Side-chain replacements in a minibinder against a T9SS type A sorting domain

The surface covered by the binder consisted of several target strands and an adjoining loop, with exposed hydrophobic side chains bordered by charged ones. The target was a T9SS type A sorting domain-containing protein from a Gemmatimonadota bacterium, possibly represented by a single domain, and the binder was a helical protein of 91 residues. All structures and binding changes came from computational prediction, and none was measured.

Target sequence: MFDLLDTEAEETEETEEAVVTAVETFDQASVPQAFSLAQNAPNPFNSNTVIRFALPQPSQVELTIYNLLGQPVAVLAQGPSAAGTFSVRWDGRDQTGRAVTSGVYLYQLRAVEYTEVRKLLLLR

Starting binder sequence: GPKKFFKRALLIQAKYGPFENREDAIEFRRGILKMLERDEEKGADVSELIKIIKEILKALKEGDESKEDELYEKLFELISDEEFQEVLAEV

Backbone model:
Amino acid sequence: MFDLLDTEAEETEETEEAVVTAVETFDQASVPQAFSLAQNAPNPFNSNTVIRFALPQPSQVELTIYNLLGQPVAVLAQGPSAAGTFSVRWDGRDQTGRAVTSGVYLYQLRAVEYTEVRKLLLLR
Amino acid sequence: GPKKFFKRALLIQAKYGPFENREDAIEFRRGILKMLERDEEKGADVSELIKIIKEILKALKEGDESKEDELYEKLFELISDEEFQEVLAEV
Repeated sequence: MFDLLDTEAEETEETEEAVVTAVETFDQASVPQAFSLAQNAPNPFNSNTVIRFALPQPSQVELTIYNLLGQPVAVLAQGPSAAGTFSVRWDGRDQTGRAVTSGVYLYQLRAVEYTEVRKLLLLR
Repeated sequence: GPKKFFKRALLIQAKYGPFENREDAIEFRRGILKMLERDEEKGADVSELIKIIKEILKALKEGDESKEDELYEKLFELISDEEFQEVLAEV
């Protein structure tokens, strides 16, 4: 299941009140200047972590969790995306919804010619 | 037995995994190598893993499937070691 955002933040009263002024300008230029893949946060994580990435242009995106052997665990994002900054949540579950074991996992972003791999630590 | 079958299936899947072609597998392994080299610069004791990944890259480029299978077994043994997983987690 693909989830690009902290969508729920938009619905809070704080979001409407403080955000009207701060968040709409939070994005200054609206479009990132370069591709990037951030370290997930929290890391380590127990139940949920957020992976952020930036696209300076519309891109075909694939964000996938792998184990250390290179086997895919979960596809967190796949398909066409607009330019922008995105957040994707991972709940430490594989494609079948089963919780994976504690340990180090890898996440890879592929977007056009940009590719980057980082590691994360799941602690249960 | 079942244990041997599962190990072989895991190793076969790990060679190319979800990748449609050899170039994508190489791209993934290069990404891991770059990440590990940064970890090593920060002091992580990951030199043995780096060596295995470099050998896997060479075998992939040469199409040496027998060597690939051997290297994936070595990779599996290393990353299954709890002490080594702690090394990776510290960075």

Each candidate was made from the best design so far and compared with it. Replacements always refer to the binder, and the residues they contacted belong to the target.

The first candidate, D24Q, replaced a helix 2 aspartate that formed a salt bridge with target R110. Our model estimated that binding was essentially unchanged, and the starting design was retained. The glutamine still rested against R110, suggesting that this charge pair was dispensable, perhaps because binder E27 also paired with that arginine.

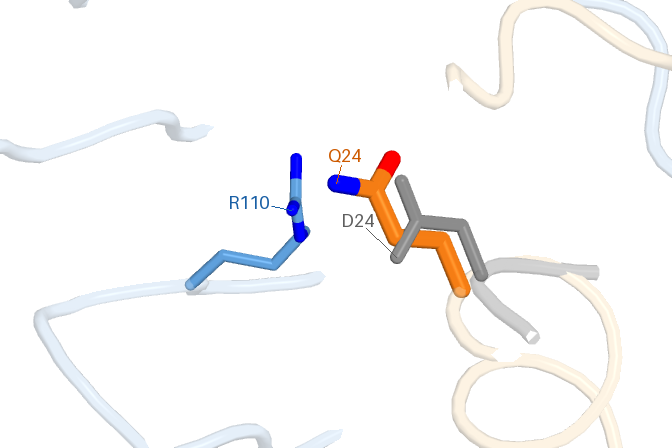
D24Q beside target R110, with the old side chain gray, the new one orange and target residues blue. Each close-up shows one of several predicted models, with close polar atoms joined by dashes; the discussion ignores those that don't recur across predictions.

K4E+I32V combined a helix 1 position that lacked stable target contact with a helix 2 isoleucine lying against target L106. The pair was expected to weaken the complex greatly and was dropped. No reliable binding arrangement emerged, so contacts could not explain the result or apportion it between the charge reversal and the shorter side chain.

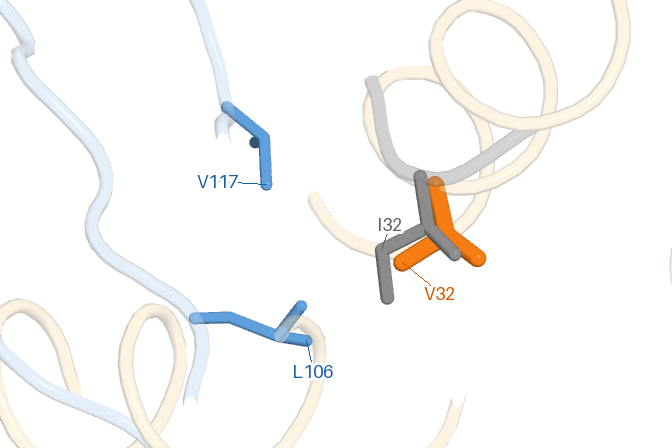
I32V near target L106 and V117, with the variant laid onto the earlier design's pose.

In Q13R+P18G, the helix 1 glutamine had hydrogen-bonded to target Q71, and the loop proline had packed against target Y66 and P72. This candidate was predicted to outperform the starting design and became the best so far. R13 made no lasting contact and G18 only grazed target G70 and P72, but binder F28 gained contact with target L106. A more flexible loop may have let helix 2 settle, although neither replacement was tested alone.

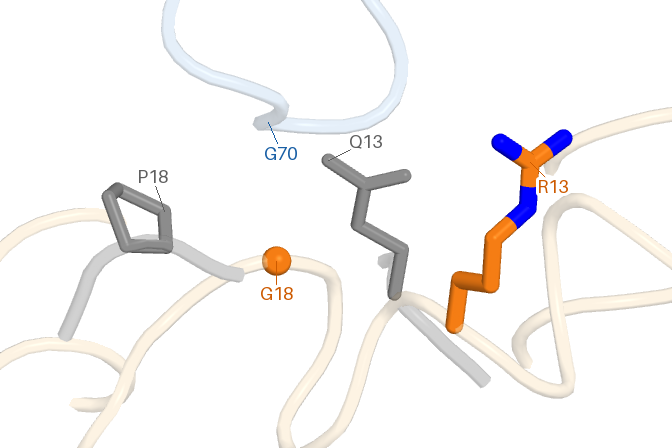
P18G and Q13R with target G70, showing the old binder laid onto the new pose.

E27W+I32W+L88F altered three contacts. E27 had paired with target R110 and lain against T115, I32 had touched target L106, and L88 in helix 5 had packed on target L68 while its backbone hydrogen-bonded to K119. Our model estimated sharply diminished binding, and the set was discarded. All three aromatics reached additional target residues: Q108 and E113 for W27, L68 for W32, and V104 for F88. The lost salt bridge or crowding may have outweighed this broader contact.

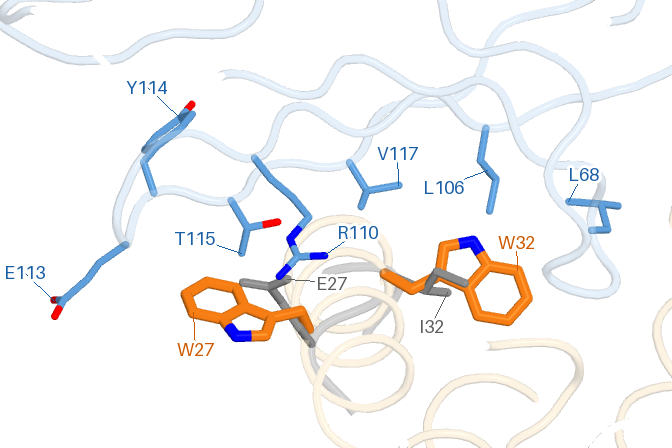
E27W and I32W among target L68, L106, R110, E113, Y114, T115 and V117.

D24I+R29F replaced the aspartate paired with target R110 and a helix 2 arginine that hydrogen-bonded to the backbone of target L69. A weaker complex was expected, so neither was kept. I24 scarcely reached R110, F29 had no stable contact, and the binder shifted, separating its F28 from target L106. Since D24Q had been tolerated, losing the arginine's hydrogen bond was the likelier cause.

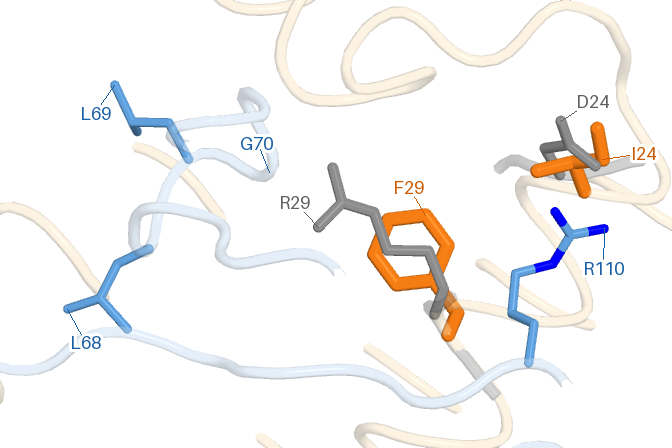
R29F and D24I with target L68, L69, G70 and R110.

I32V was next tried alone, shortening the side chain that rested on target L106. It was predicted to outperform the best design so far by a wide margin and was carried forward. The valine only brushed target L106 and V117, so less bulk may have allowed helix 2 to seat better on the strands. This cast suspicion on K4E in the earlier pair, although that candidate had also lacked Q13R+P18G.

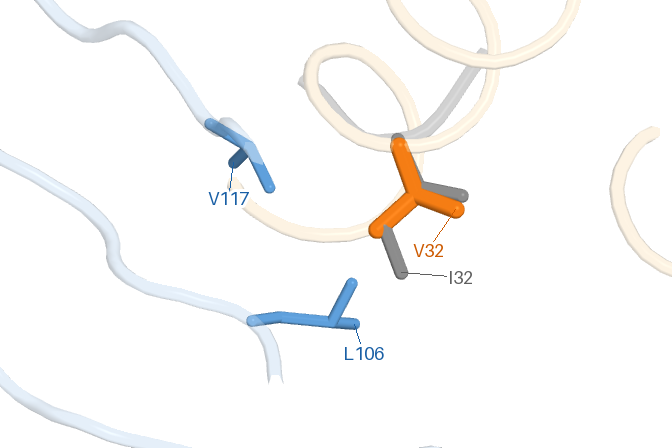
I32V beside target L106 and V117.

F76Y added a hydroxyl to a helix 4 ring that packed against target L69. Our model estimated no appreciable change in binding, and phenylalanine was retained. The tyrosine kept the contact, consistent with the leucine needing only the ring's nonpolar face.

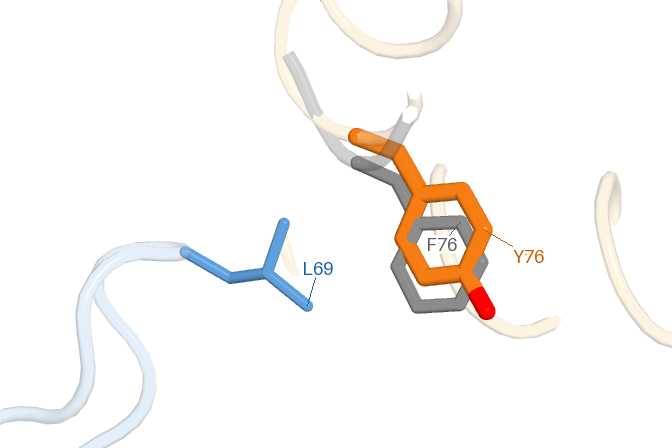
F76Y beside target L69.

F28W+R29I replaced the helix 2 phenylalanine that covered target Y66, G70, L106, Q108 and V117, together with the arginine bonded to the target L69 backbone. The pair was expected to weaken the complex severely and was set aside. W28 no longer reached V117 and I29 made no lasting contact, although binder R38 gained a hydrogen bond to the V117 backbone. Either a poorly fitting larger ring or the missing arginine could have been responsible.

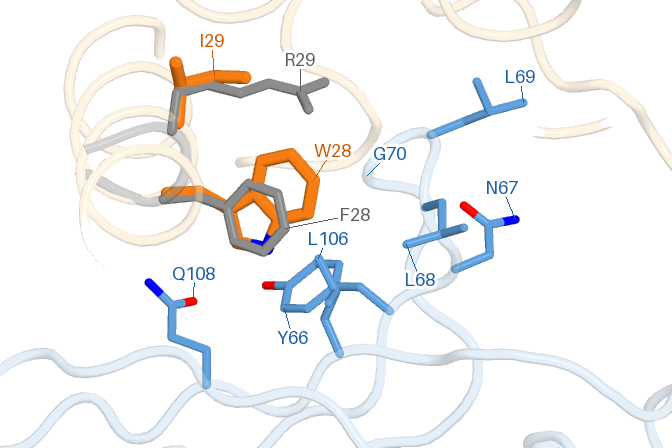
F28W and R29I with target Y66, N67, L68, L69, G70, L106 and Q108.

Q85R changed a helix 5 glutamine that lightly touched target L68 and V104. In predicted binding, the candidate roughly matched the best design so far, which stayed in place. The arginine found no stable partner and the binder shifted, suggesting that the original contact had contributed little.

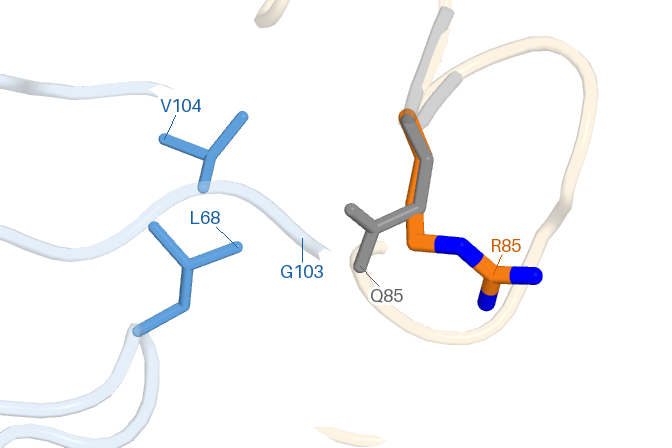
Q85R near target L68, G103 and V104.

A89L enlarged a helix 5 alanine lying against target L121. Our model estimated that this diminished binding, and it was not adopted. The leucine still touched L121, and binder L10 gained contact with target L69. These contacts did not explain the decline, though the site may have had little room for a larger residue.

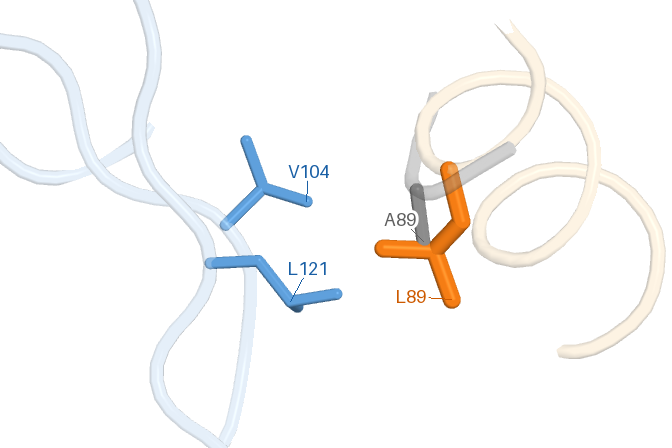
A89L with target V104 and L121.

G17S+L88Q changed a loop glycine that grazed target L69 and G70, and the leucine that met target L68 and K119. The complex was expected to be much weaker, and the pair was dropped. S17 lay loosely by target Q71 and P72, while Q88 only brushed V104 and K119, losing both the L68 packing and the backbone hydrogen bond. A polar amide probably suited this hydrophobic patch poorly, though the serine may have contributed.

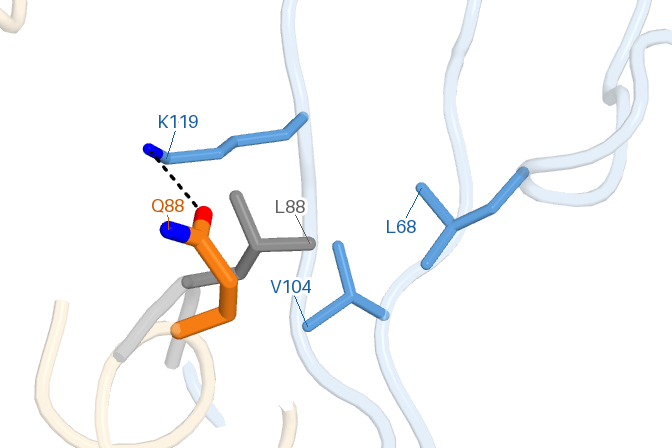
L88Q with target L68, V104 and K119.

R38L replaced a helix 2 arginine that formed a salt bridge with target E116 while lying near the like-charged R118. It was predicted to fall far short of the best design so far and was rejected. The model could no longer place the binder with confidence. The attraction to E116 therefore appeared to matter more than any repulsion from R118.

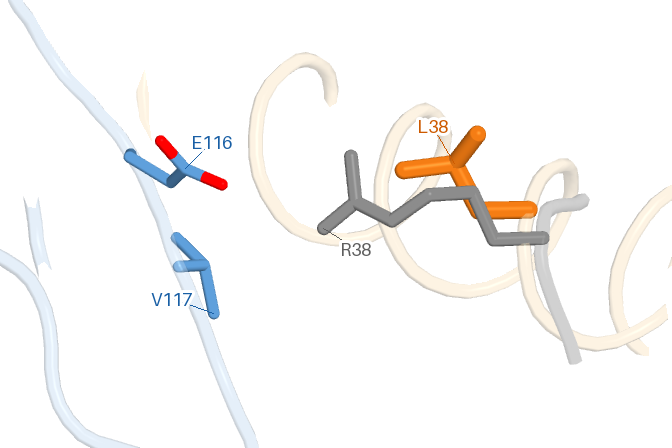
R38L near target E116 and V117, with the variant laid onto the earlier design's pose.

R29K+L88I+A89M altered the arginine bonded to the target L69 backbone, the leucine engaging target L68 and K119, and the alanine against target L121. Our model estimated a large loss of binding, and none was kept. K29 made no stable contact despite retaining the charge, I88 packed only on target V104, and M89 touched V104 and L121. Even these conservative replacements at 29 and 88 lost the original contacts, suggesting that shape mattered, but the methionine's share was unresolved.

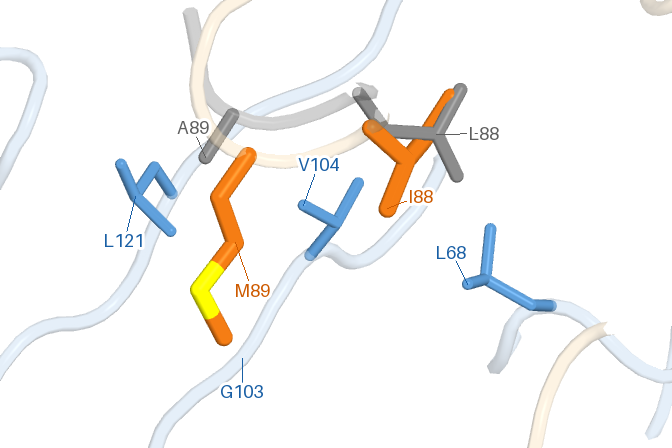
A89M and L88I with target L68, G103, V104 and L121.

G18A+L88F+A89V enlarged the glycine that skimmed target P72, the leucine at target L68 and K119, and the alanine at target L121. The set was expected to weaken the complex and was not carried forward. A18 packed on P72, while F88 and V89 kept the earlier contacts and added target V104. Binder F28, however, lost target L106, so the added bulk may have disturbed the fit elsewhere.

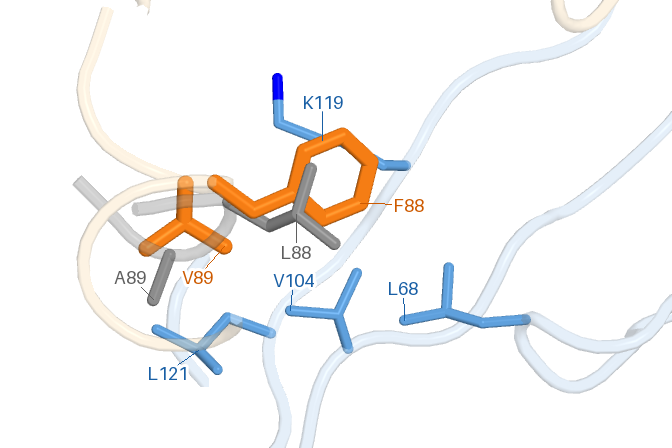
L88F and A89V with target L68, V104, K119 and L121.

I12D+A44L+I79V changed two residues without stable target contact, in helix 1 and a loop, and a helix 4 isoleucine packed against target L68 and L69. The candidate was predicted to surpass the best design so far and took its place. D12 remained uninvolved, L44 brushed target K119, and V79 kept both leucine contacts. Binder E90 also gained a backbone hydrogen bond to K119. A closer fit was plausible, but no single replacement could be credited.

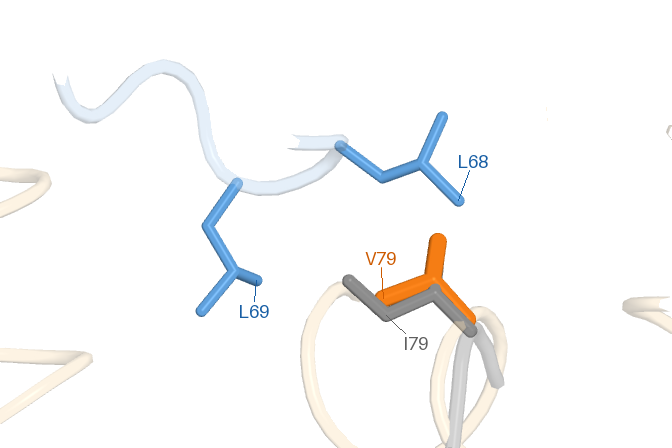
I79V beside target L68 and L69.

L78V shortened a helix 4 residue with no lasting target contact. Our model estimated that binding stayed about the same, and leucine was retained. The valine likewise lay away from the interface, which probably accounted for the tolerance.

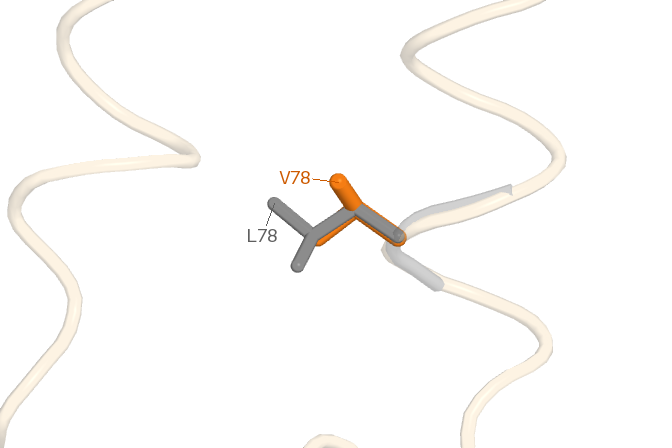
L78V, with no target residue close enough to be drawn.

R29E+L75H replaced two partners of target L69: the arginine bonded to its backbone and a helix 4 leucine packed against it. The pair was expected to weaken the complex and was discarded. E29 made no stable contact, and H75 only grazed target L68 and L69. Glutamate could not donate the arginine's hydrogen bond and histidine was more polar than leucine, so either may have loosened the hold on this loop.

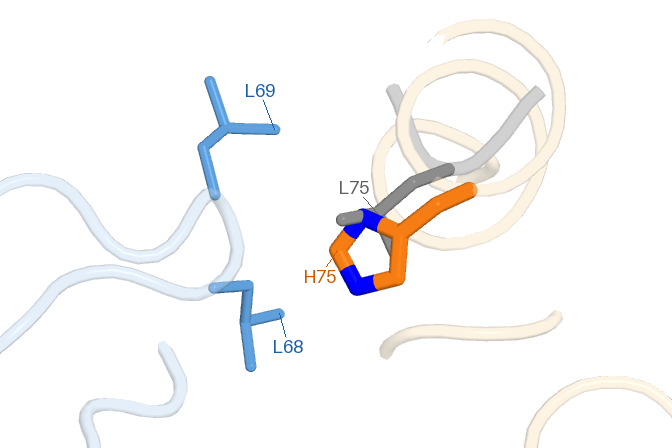
L75H near target L68 and L69.

D24Q+L71A revisited the aspartate paired with target R110 and trimmed a helix 4 leucine outside the interface. Predicted binding was level with the best design so far, which was retained. Q24 again lay against R110 and A71 made no stable contact, supporting the view that position 24 did not need a charge.

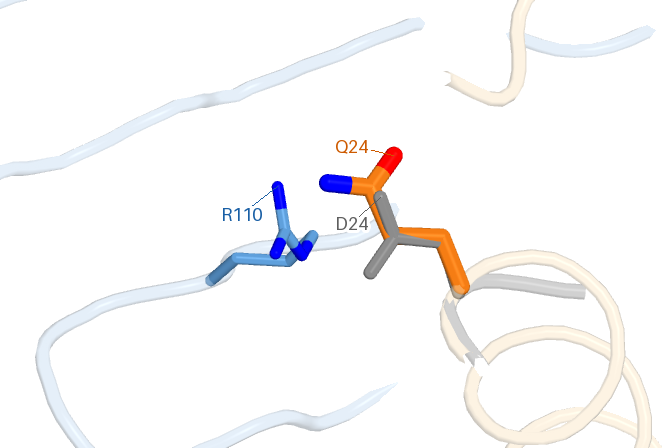
D24Q beside target R110.

F5E+E73F+F76Y changed two residues without stable target contact, in helices 1 and 4, and the ring against target L69. Our model estimated little change in binding, and the set was not adopted. E5 and F73 remained uninvolved, while Y76 packed on L69, apparently substituting for phenylalanine as before.

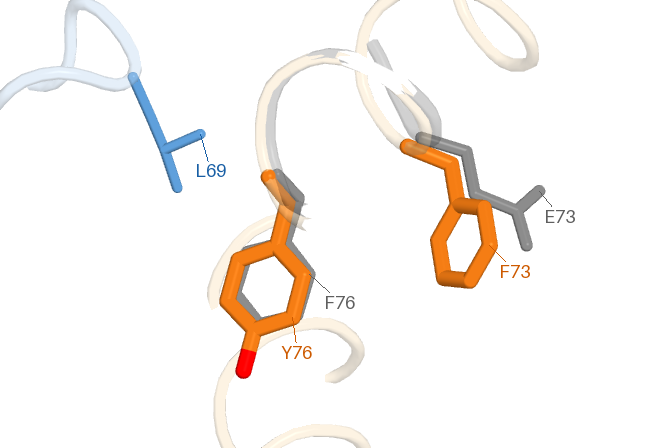
F76Y and E73F with target L69.

The best design overall carried I12D+Q13R+P18G+I32V+A44L+I79V. It was predicted to bind far better than the starting design, with a confidently modelled interface.

Final binder sequence: GPKKFFKRALLDRAKYGGFENREDAIEFRRGVLKMLERDEEKGLDVSELIKIIKEILKALKEGDESKEDELYEKLFELVSDEEFQEVLAEV

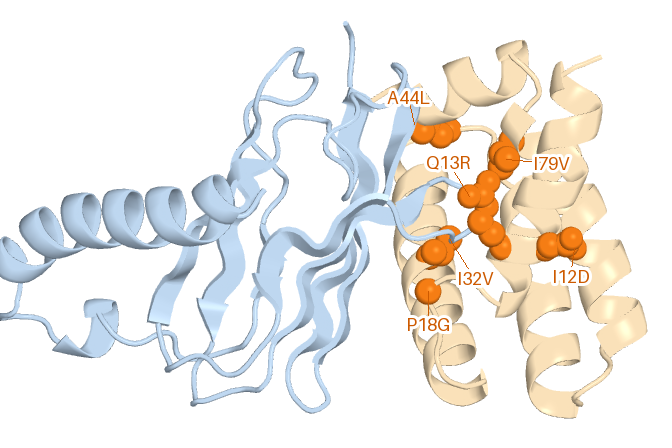
The whole final complex, with the target pale blue, the binder pale orange and side chains that differ from the start as orange spheres.

The predictions favored hydrophobic coverage of the target's loop and strands with closely fitting side chains. Binder L10, L75, F76 and V79 gathered around target L69, with tyrosine equally acceptable at 76, while V79 and L88 covered target L68. Binder F19 and F28 lay on target Y66, and M35 spanned target L106 and V117 through K119, though 19 and 35 were never varied. Small residues were preferred at binder positions 32 and 89, namely valine and alanine.

Among polar contacts, the predictions most clearly favored binder R38 opposite target E116. They also supported R29 at the target L69 backbone and leucine at 88, with its backbone bond to target K119, although those two were changed only in combinations. Binder E27 and D39 kept salt bridges to target R110 and K119, while position 24 accepted neutral glutamine. The predictions argued against removing R38 or enlarging A89 and, less directly, against replacing R29, placing tryptophans along the contact face of helix 2, or setting polar side chains against the target's exposed leucines.